User: The target is a bacterial DUF3024 domain-containing protein, and the binder is a nanobody.

Target sequence: MKATLLARTRIVLSADRFAELVLWRLPVPMPGSRHCFQYRLAYIVRGECVLRYDNESGKGDHRHWRGKQFQYAFSSPEQLVADFQQDIVRWNDEDRRS

Starting design: EVQLVESGGGVVQPGGSLRLSCAASGFFIISAGMSWVRQAPGKGPEWVSSIRSFDGSTLYADSVKGRFTISRDNSKNTLYLQMNSLRPEDTALYYCAKENYLTGTLEYSSQGTLVTVSS

The two are predicted to dock like this:
């Protein structure tokens, strides 16, 4: 069985902000993973990746926020994208206040 | 906040074509099941077509198969319904809806777009 592409898209949110979503369903889990999804979701503002969810490095599921790395509790592709969208809203709100 | 805004309705003659649009905000459309539902005057709601989250598998009501095509543009976060070979019985207010993946229920906009097919 081959990997199945679930998403590969760039969504333009404004002139200087966009999101990139890449998501695969794998036939078997990556080494060290309990699930069969590989992904990278990135939010780019003024050319800089300010928020990223990924597990491509082989070090498990991670969330990167303003240069810091946190473990991420993956549950489903739908929840992953929802969590990413929520963080975009949060980042934009904090940016407006600073 | 989830918002769905429909457009593209109008008056056409039988056999004509229209393309409906549904601009989505507050979520990424690729991650959600999306549907078109219509309501003719004096009738209950009728499901028209759906597109599945991620893989984009489509389903159609028998009454529209071969004439209507659901699609989406993920980069513009927009859902479409191409309606060809329109008939008077297609006259209705058309709504787009987002599926709640936890409950399976549909979340509609309040507005819809009116399609009138008359000779």
């Amino acid at each position: 069985m081959k990997a199945t592409l679930l998403a590969r898209t760039r969504i333009v949110l404004s002139a200087d902000r966009f999101a990139e979503l890449v998501l695969w369903r794998l036939p078997v889990p990556m080494p060290g993973s309990r699930h069969c999804f590989q992904y990278r979701l990135a939010y780019i503002v003024r050319g800089e990746c300010v928020l990223r969810y990924d597990n491509e490095s082989g070090k498990g599921d991670h969330r990167h926020w303003r240069g810091k790395q946190f473990q991420y509790a993956f549950s489903s592709p739908e929840q992953l994208v929802a969590d990413f969208q929520q963080d975009i809203v949060r980042w934009n709100d904090e940016d407006r206040r600073s | 906040e989830v918002q769905l805004v429909e457009s593209g309705g109008g008056v056409v003659q039988p056999g004509g074509s229209l393309r409906l649009s549904c601009a989505a905000s507050g979520f990424f459309i690729i991650s959600a099941g999306m549907s078109w539902v219509r309501q003719a005057p004096g009738k209950g709601p009728e499901w028209v077509s759906s597109i599945r989250s991620f893989d984009g598998s489509t389903l159609y009501a028998d009454s529209v198969k071969g004439r209507f095509t659901i699609s989406r543009d993920n980069s513009k976060n927009t859902l479409y319904l191409q309606m060809n070979s329109l008939r008077p019985e297609d006259t209705a207010l058309y709504y787009c809806a987002k599926e709640n993946y936890l409950t399976g229920t549909l979340e509609y906009s309040s507005q819809g777009t009116l399609v009138t097919v008359s000779s």

How does this design sit on the target?

Advisor: It lies across a surface of strands and helix. Binder F28 nestles among target I11, A19, L21, V81, F84, Q85 and I88, while binder F54 rests against target L6, L23, P77, E78 and V81. Binder I30, S31 and N74 meet target A7, V81 and T9, respectively. Binder Y101 lies against target E78 and Q79, hydrogen-bonding to the latter.

Numbering is sequential along each chain, with no antibody scheme. All structures and outcomes here are computed predictions, untested by experiment.

User: The first step is F27Y in the binder. What happens?

Advisor: F27 only grazes target Q85. Predicted affinity is about the same, so the starting design remains the current lead. Y27 grazes Q85 too, and its added hydroxyl apparently finds nothing useful to do.

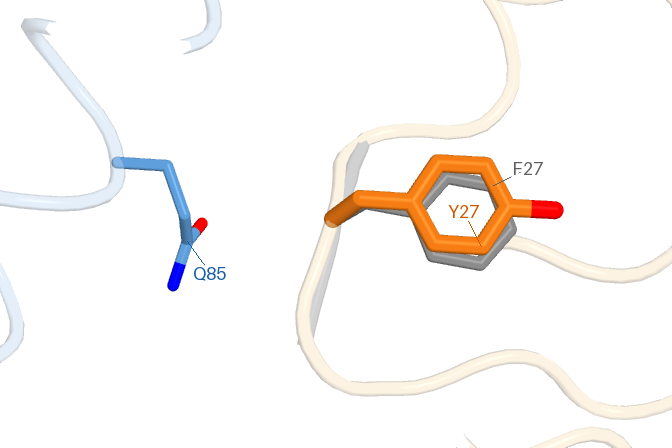
F27Y beside target Q85, with the old side chain gray, the new one orange and target residues blue. In every panel, a dashed line is a polar contact in that particular model; the text follows the consensus of the predictions, so the two can differ.

User: What about S57G?

Advisor: S57 has no stable contact with the target. The variant is roughly level by the score and is not kept. G57 makes no stable contact either, which fits a side chain that matters little to the interface.

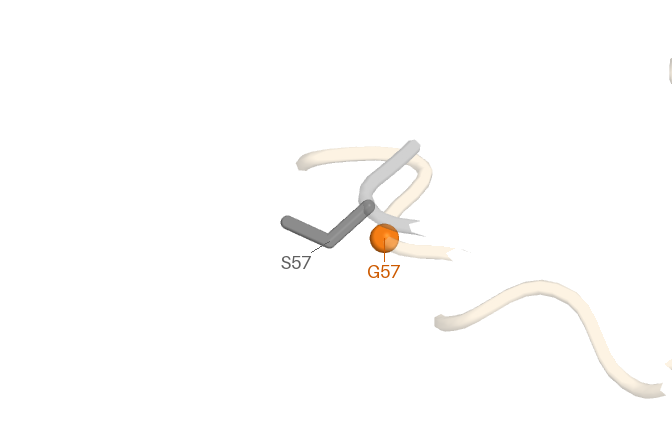
S57G, with no target residue near enough to draw.

User: How does S31I fare?

Advisor: S31 sits against target V81 on the helix. This substitution brings a predicted loss. I31 still meets V81, but binder F28 loses its contact with target A19. The bulkier, branched side chain may nudge the loop out of its fit.

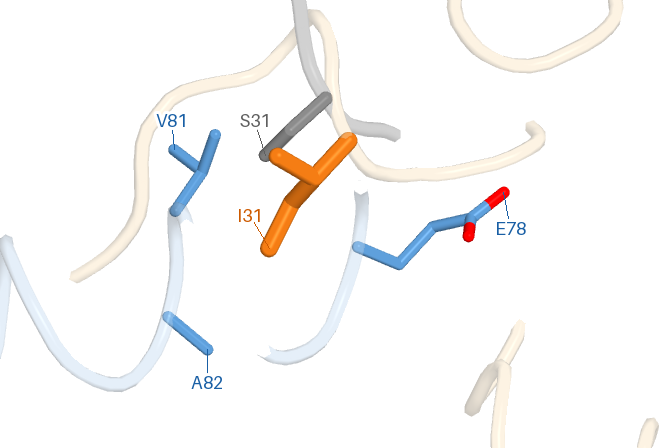
S31I with target E78, V81 and A82.

User: And G26S, F27Y and F54L together?

Advisor: G26 and F27 brush target Q85, while F54 spans target L6, L23, P77, E78 and V81. Predicted affinity is far lower, and no reliable binding pose emerges. F27Y alone is neutral, so suspicion falls on the other two. Leucine may cover too little of the hydrophobic patch, or the loop may need glycine's flexibility.

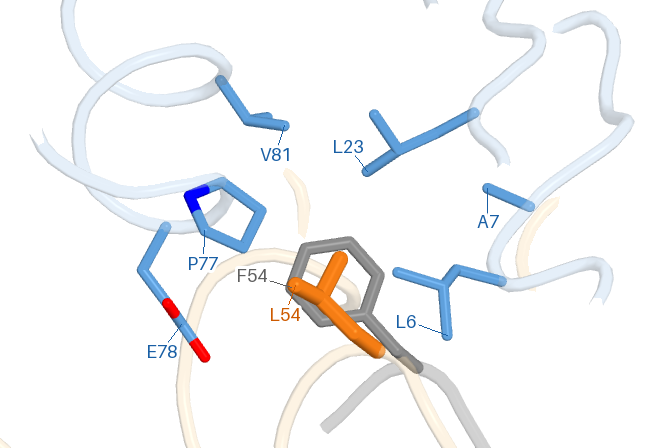
F54L with target L6, A7, L23, P77, E78 and V81.

User: What does F28N do?

Advisor: F28 sits between target strand residues I11, A19 and L21 and helix residues V81, F84, Q85 and I88. The predicted loss is large, and the binder cannot be placed with confidence. Small, polar asparagine probably cannot fill this mostly hydrophobic pocket or satisfy its amide there.

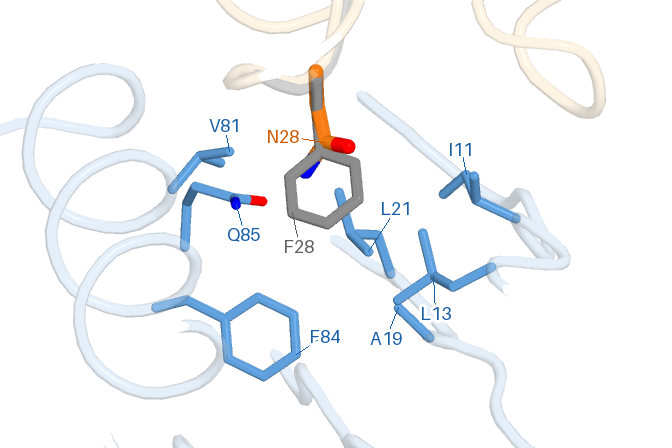
F28N laid onto the earlier design's pose, among target I11, A19, L21, V81 and F84.

User: Suppose F27S, F28S and Y101N are combined.

Advisor: F27 skims target Q85, F28 fills the pocket, and Y101 contacts target E78 and Q79. The combination is far inferior by the score, with no dependable pose. Given F28N, a small polar residue at 28 could be explanation enough, though this step does not separate the substitutions.

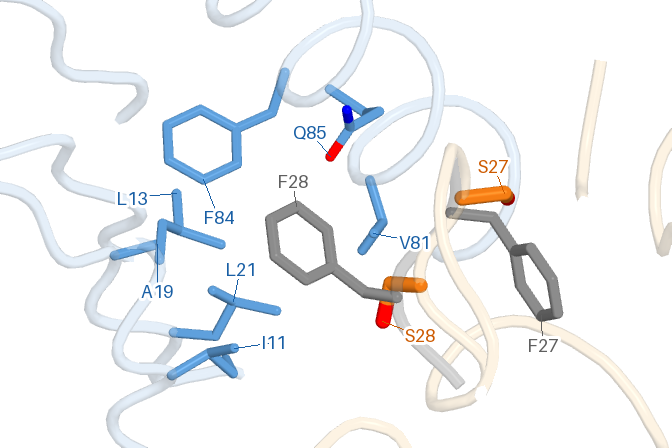
F28S and F27S laid onto the earlier design's pose, near target I11, L21, V81, F84 and Q85.

User: What comes of I30V?

Advisor: I30 rests on target A7 in a strand. Predicted affinity is higher, and this variant becomes the current lead. V30 keeps the same contact, so the contacts alone do not explain the gain. Valine, one carbon smaller but still branched near the backbone, may fit more comfortably.

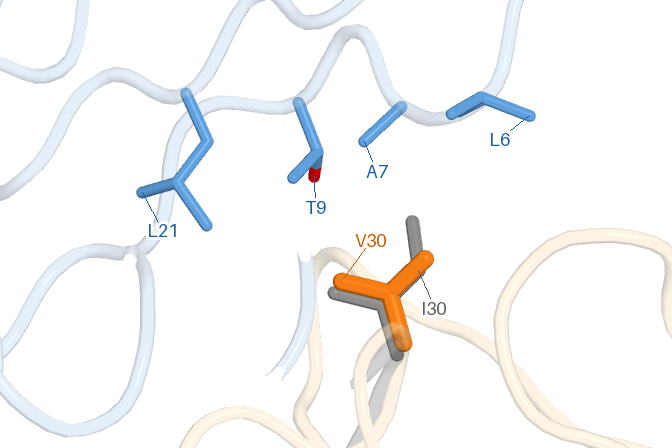
I30V with target L6, A7, T9 and L21.

User: How about S31Y?

Advisor: S31 still touches target V81. A large predicted loss follows, and the pose becomes uncertain. Together with S31I, this suggests there is little room for a bulky side chain here.

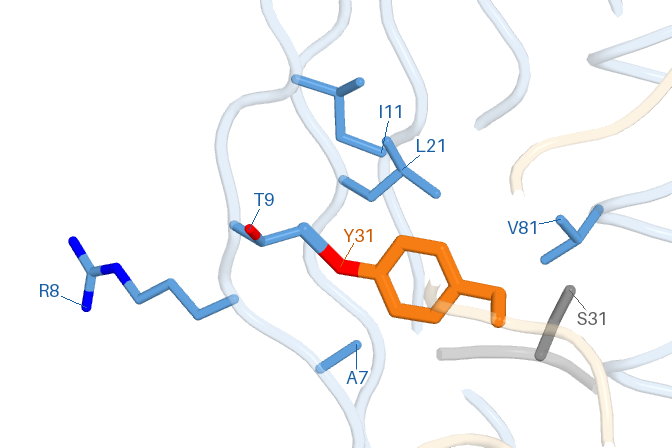
S31Y with target A7, T9, I11, L21 and V81.

User: What happens with V30L, S53H and Y101N?

Advisor: V30 meets target A7, S53 hydrogen-bonds to target E78, and Y101 lies along E78 and Q79, bonding to Q79's side chain and backbone. Predicted affinity is much lower. H53 keeps the bond to E78, but L30 only skims the strands, N101 merely brushes E78, and binder F28 loses target L21. Looser packing and the missing Q79 bonds may both contribute.

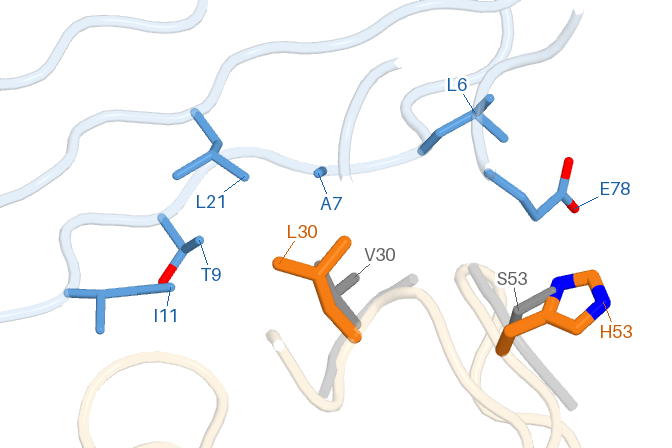
V30L and S53H with target A7, T9, I11, L21 and E78.

User: And G26Q, V30A and F54E?

Advisor: G26 grazes target Q85, V30 touches target A7, and F54 covers target L6, L23, P77 and E78. By the score, the result is far inferior. The pose shifts: E54 has no stable contact, A30 only brushes target T9 and I11, and binder F28, S31 and S53 lose target A19, V81 and E78, respectively.

New contacts do form. Q26 hydrogen-bonds to target Q85 and Q86, and target E78 gains a salt bridge from binder K98 and a hydrogen bond from binder N100. These polar links apparently cannot replace the lost hydrophobic packing.

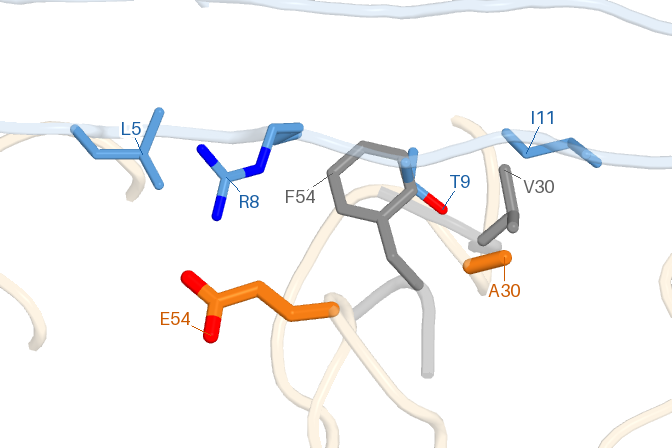
F54E and V30A, with the old binder laid onto the new pose, near target L5, R8, T9 and I11.

User: What about F28L, S31R and S53R?

Advisor: F28 occupies the pocket, S31 meets target V81, and S53 bonds to target E78. This step gives a large predicted loss and no trustworthy pose. Leucine may underfill the pocket and the long arginines may crowd the interface, but their shares are unknown.

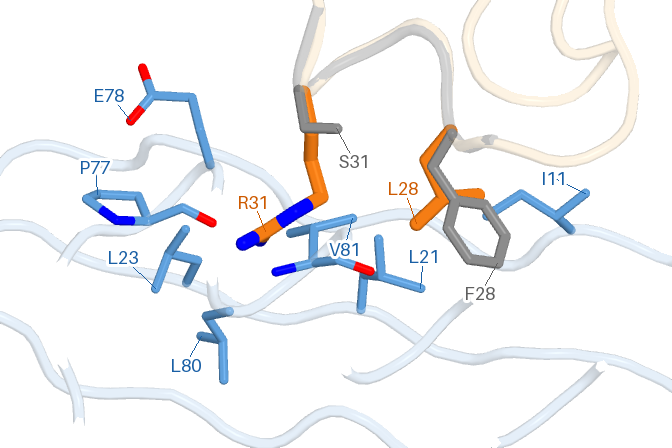
F28L and S31R laid onto the earlier design's pose, near target I11, L21, L23, E78 and V81.

User: How do F27T, S53H and Y101Q fare?

Advisor: F27 brushes target Q85, S53 bonds to target E78, and Y101 engages both E78 and Q79. Predicted affinity is far lower. T27 still brushes Q85, and H53 both bonds to and leans on E78. Q101 touches E78 but loses Q79. That is a plausible cause, although S53H, also present in the earlier loss with V30L and Y101N, cannot be cleared.

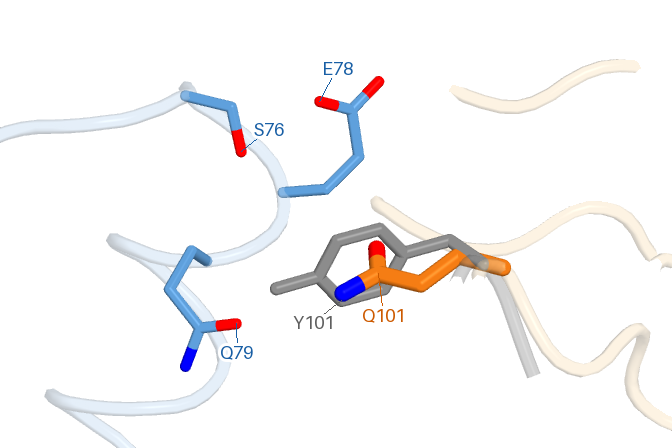
Y101Q with target S76, E78 and Q79.

User: What follows from G26H, V30I and Y101V?

Advisor: G26 skims target Q85, V30 rests on target A7, and Y101 contacts target E78 and Q79. The variant is inferior by the score. H26 and I30 keep their predecessors' contacts, but V101 has no stable partner and binder F28 loses target L21. Undoing I30V probably costs something, and losing the Q79 bonds may too.

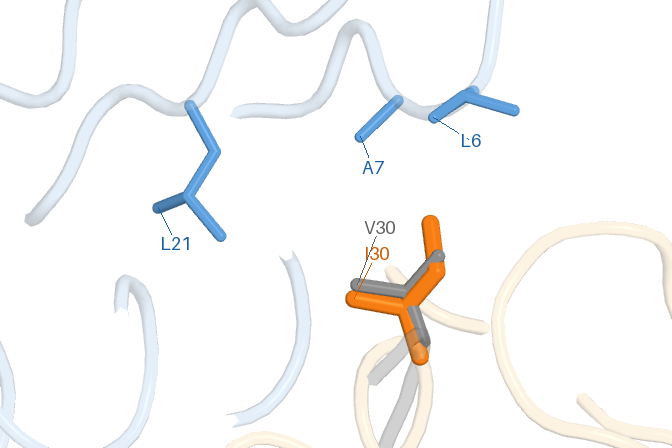
V30I with target L6, A7 and L21.

User: And S57G, Y101H and T105E?

Advisor: S57 and T105 have no stable target contacts, while Y101 lies against target E78 and Q79 and bonds to Q79. There is a predicted gain, and all three substitutions join V30 in the current lead. H101 keeps the packing and the bond to Q79's side chain, though not the backbone bond. G57 and E105 make no lasting contact.

Histidine, a polar aromatic ring, seems able to do tyrosine's job. The contacts do not explain the improvement, however, and although S57G alone is neutral in the starting design, no single substitution can be credited.

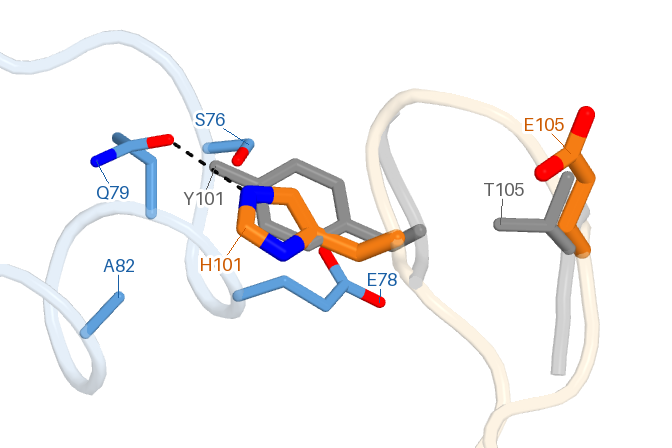
Y101H and T105E with target S76, E78, Q79 and A82.

User: What does V30M do?

Advisor: V30 sits against target A7. Predicted affinity is much lower. M30 reaches target T9 and L21 instead. Binder F54 gains target V81, but binder N74 loses its packing against T9 and binder S75 its backbone hydrogen bond to it. The longer side chain probably pushes that neighboring loop off the strand.

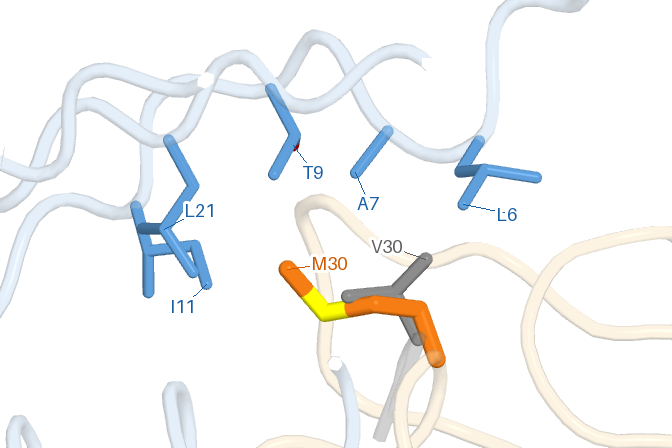
V30M with target L6, A7, T9, I11 and L21.

User: How about R52K?

Advisor: R52 has no stable contact with the target. The variant is superior by the score and becomes the current lead. K52 has no such contact either, but binder F54 now also touches target A7. Lysine keeps the positive charge with a smaller tip, so the effect may be indirect, letting the loop settle.

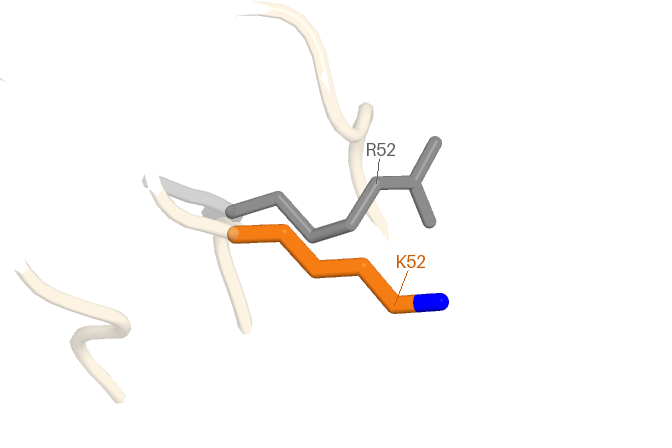
R52K, with no target residue near enough to draw.

User: What happens with F54V?

Advisor: F54 covers target L6, A7, L23, P77 and E78. The predicted loss is large, so the current lead stands. No reliable pose emerges, probably because valine is too short to bridge strands and helix as the ring does.

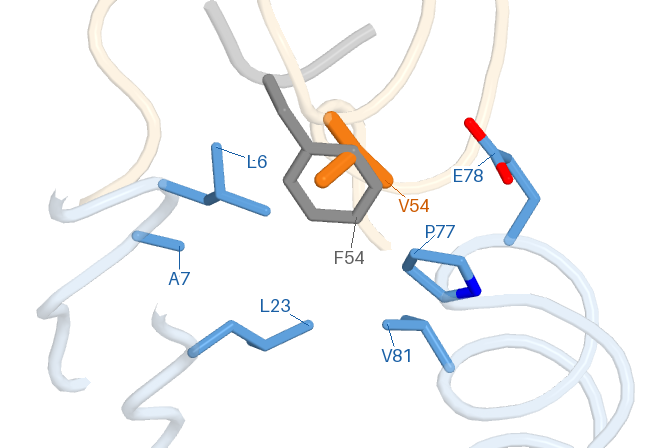
F54V with target L6, A7, L23, P77, E78 and V81.

User: Which design is best overall?

Advisor: The one carrying I30V, R52K, S57G, Y101H and T105E. Its predicted affinity is far higher than the starting design's, and its interface is modelled with confidence.

Final design: EVQLVESGGGVVQPGGSLRLSCAASGFFIVSAGMSWVRQAPGKGPEWVSSIKSFDGGTLYADSVKGRFTISRDNSKNTLYLQMNSLRPEDTALYYCAKENHLTGELEYSSQGTLVTVSS

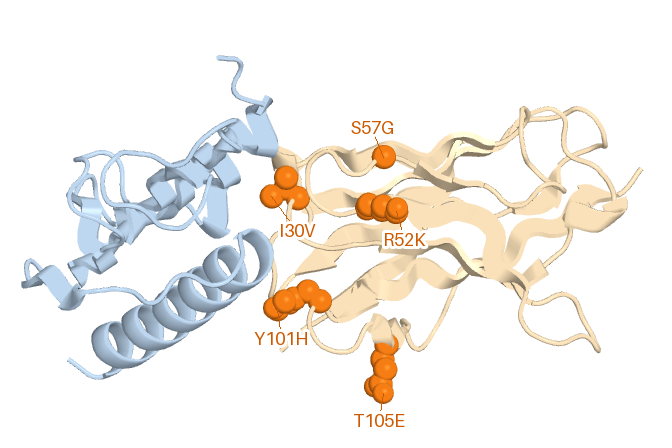
The whole final complex, with the target pale blue, the binder pale orange and side chains that differ from the start as orange spheres.

User: So what does this target want from a binder?

Advisor: The predictions favor two phenylalanine anchors between the target's strands and helix. Binder F28 fills the pocket around target I11, L21, V81 and F84, and binder F54 covers the patch around target L6, L23 and P77. Between them, fit appears to matter more than bulk: valine at binder position 30 against target A7, and a small serine at 31 against target V81.

At binder position 101, they favor a ring that can hydrogen-bond to target Q79, either histidine or tyrosine. Lysine is preferred to arginine at 52, apparently indirectly. The final model also has binder S53 bonding to target E78, binder D55 forming a salt bridge with target R25, and binder N74 and S75 holding target T9, though none of these is tested alone.

The predictions argue against smaller or polar replacements for either anchor, longer side chains at 30 and bulk at 31. Less certainly, since they appear only in combinations, they disfavor residues at 101 that let go of target Q79. Extra polar contacts around the rim are not expected to make up for a lost hydrophobic anchor.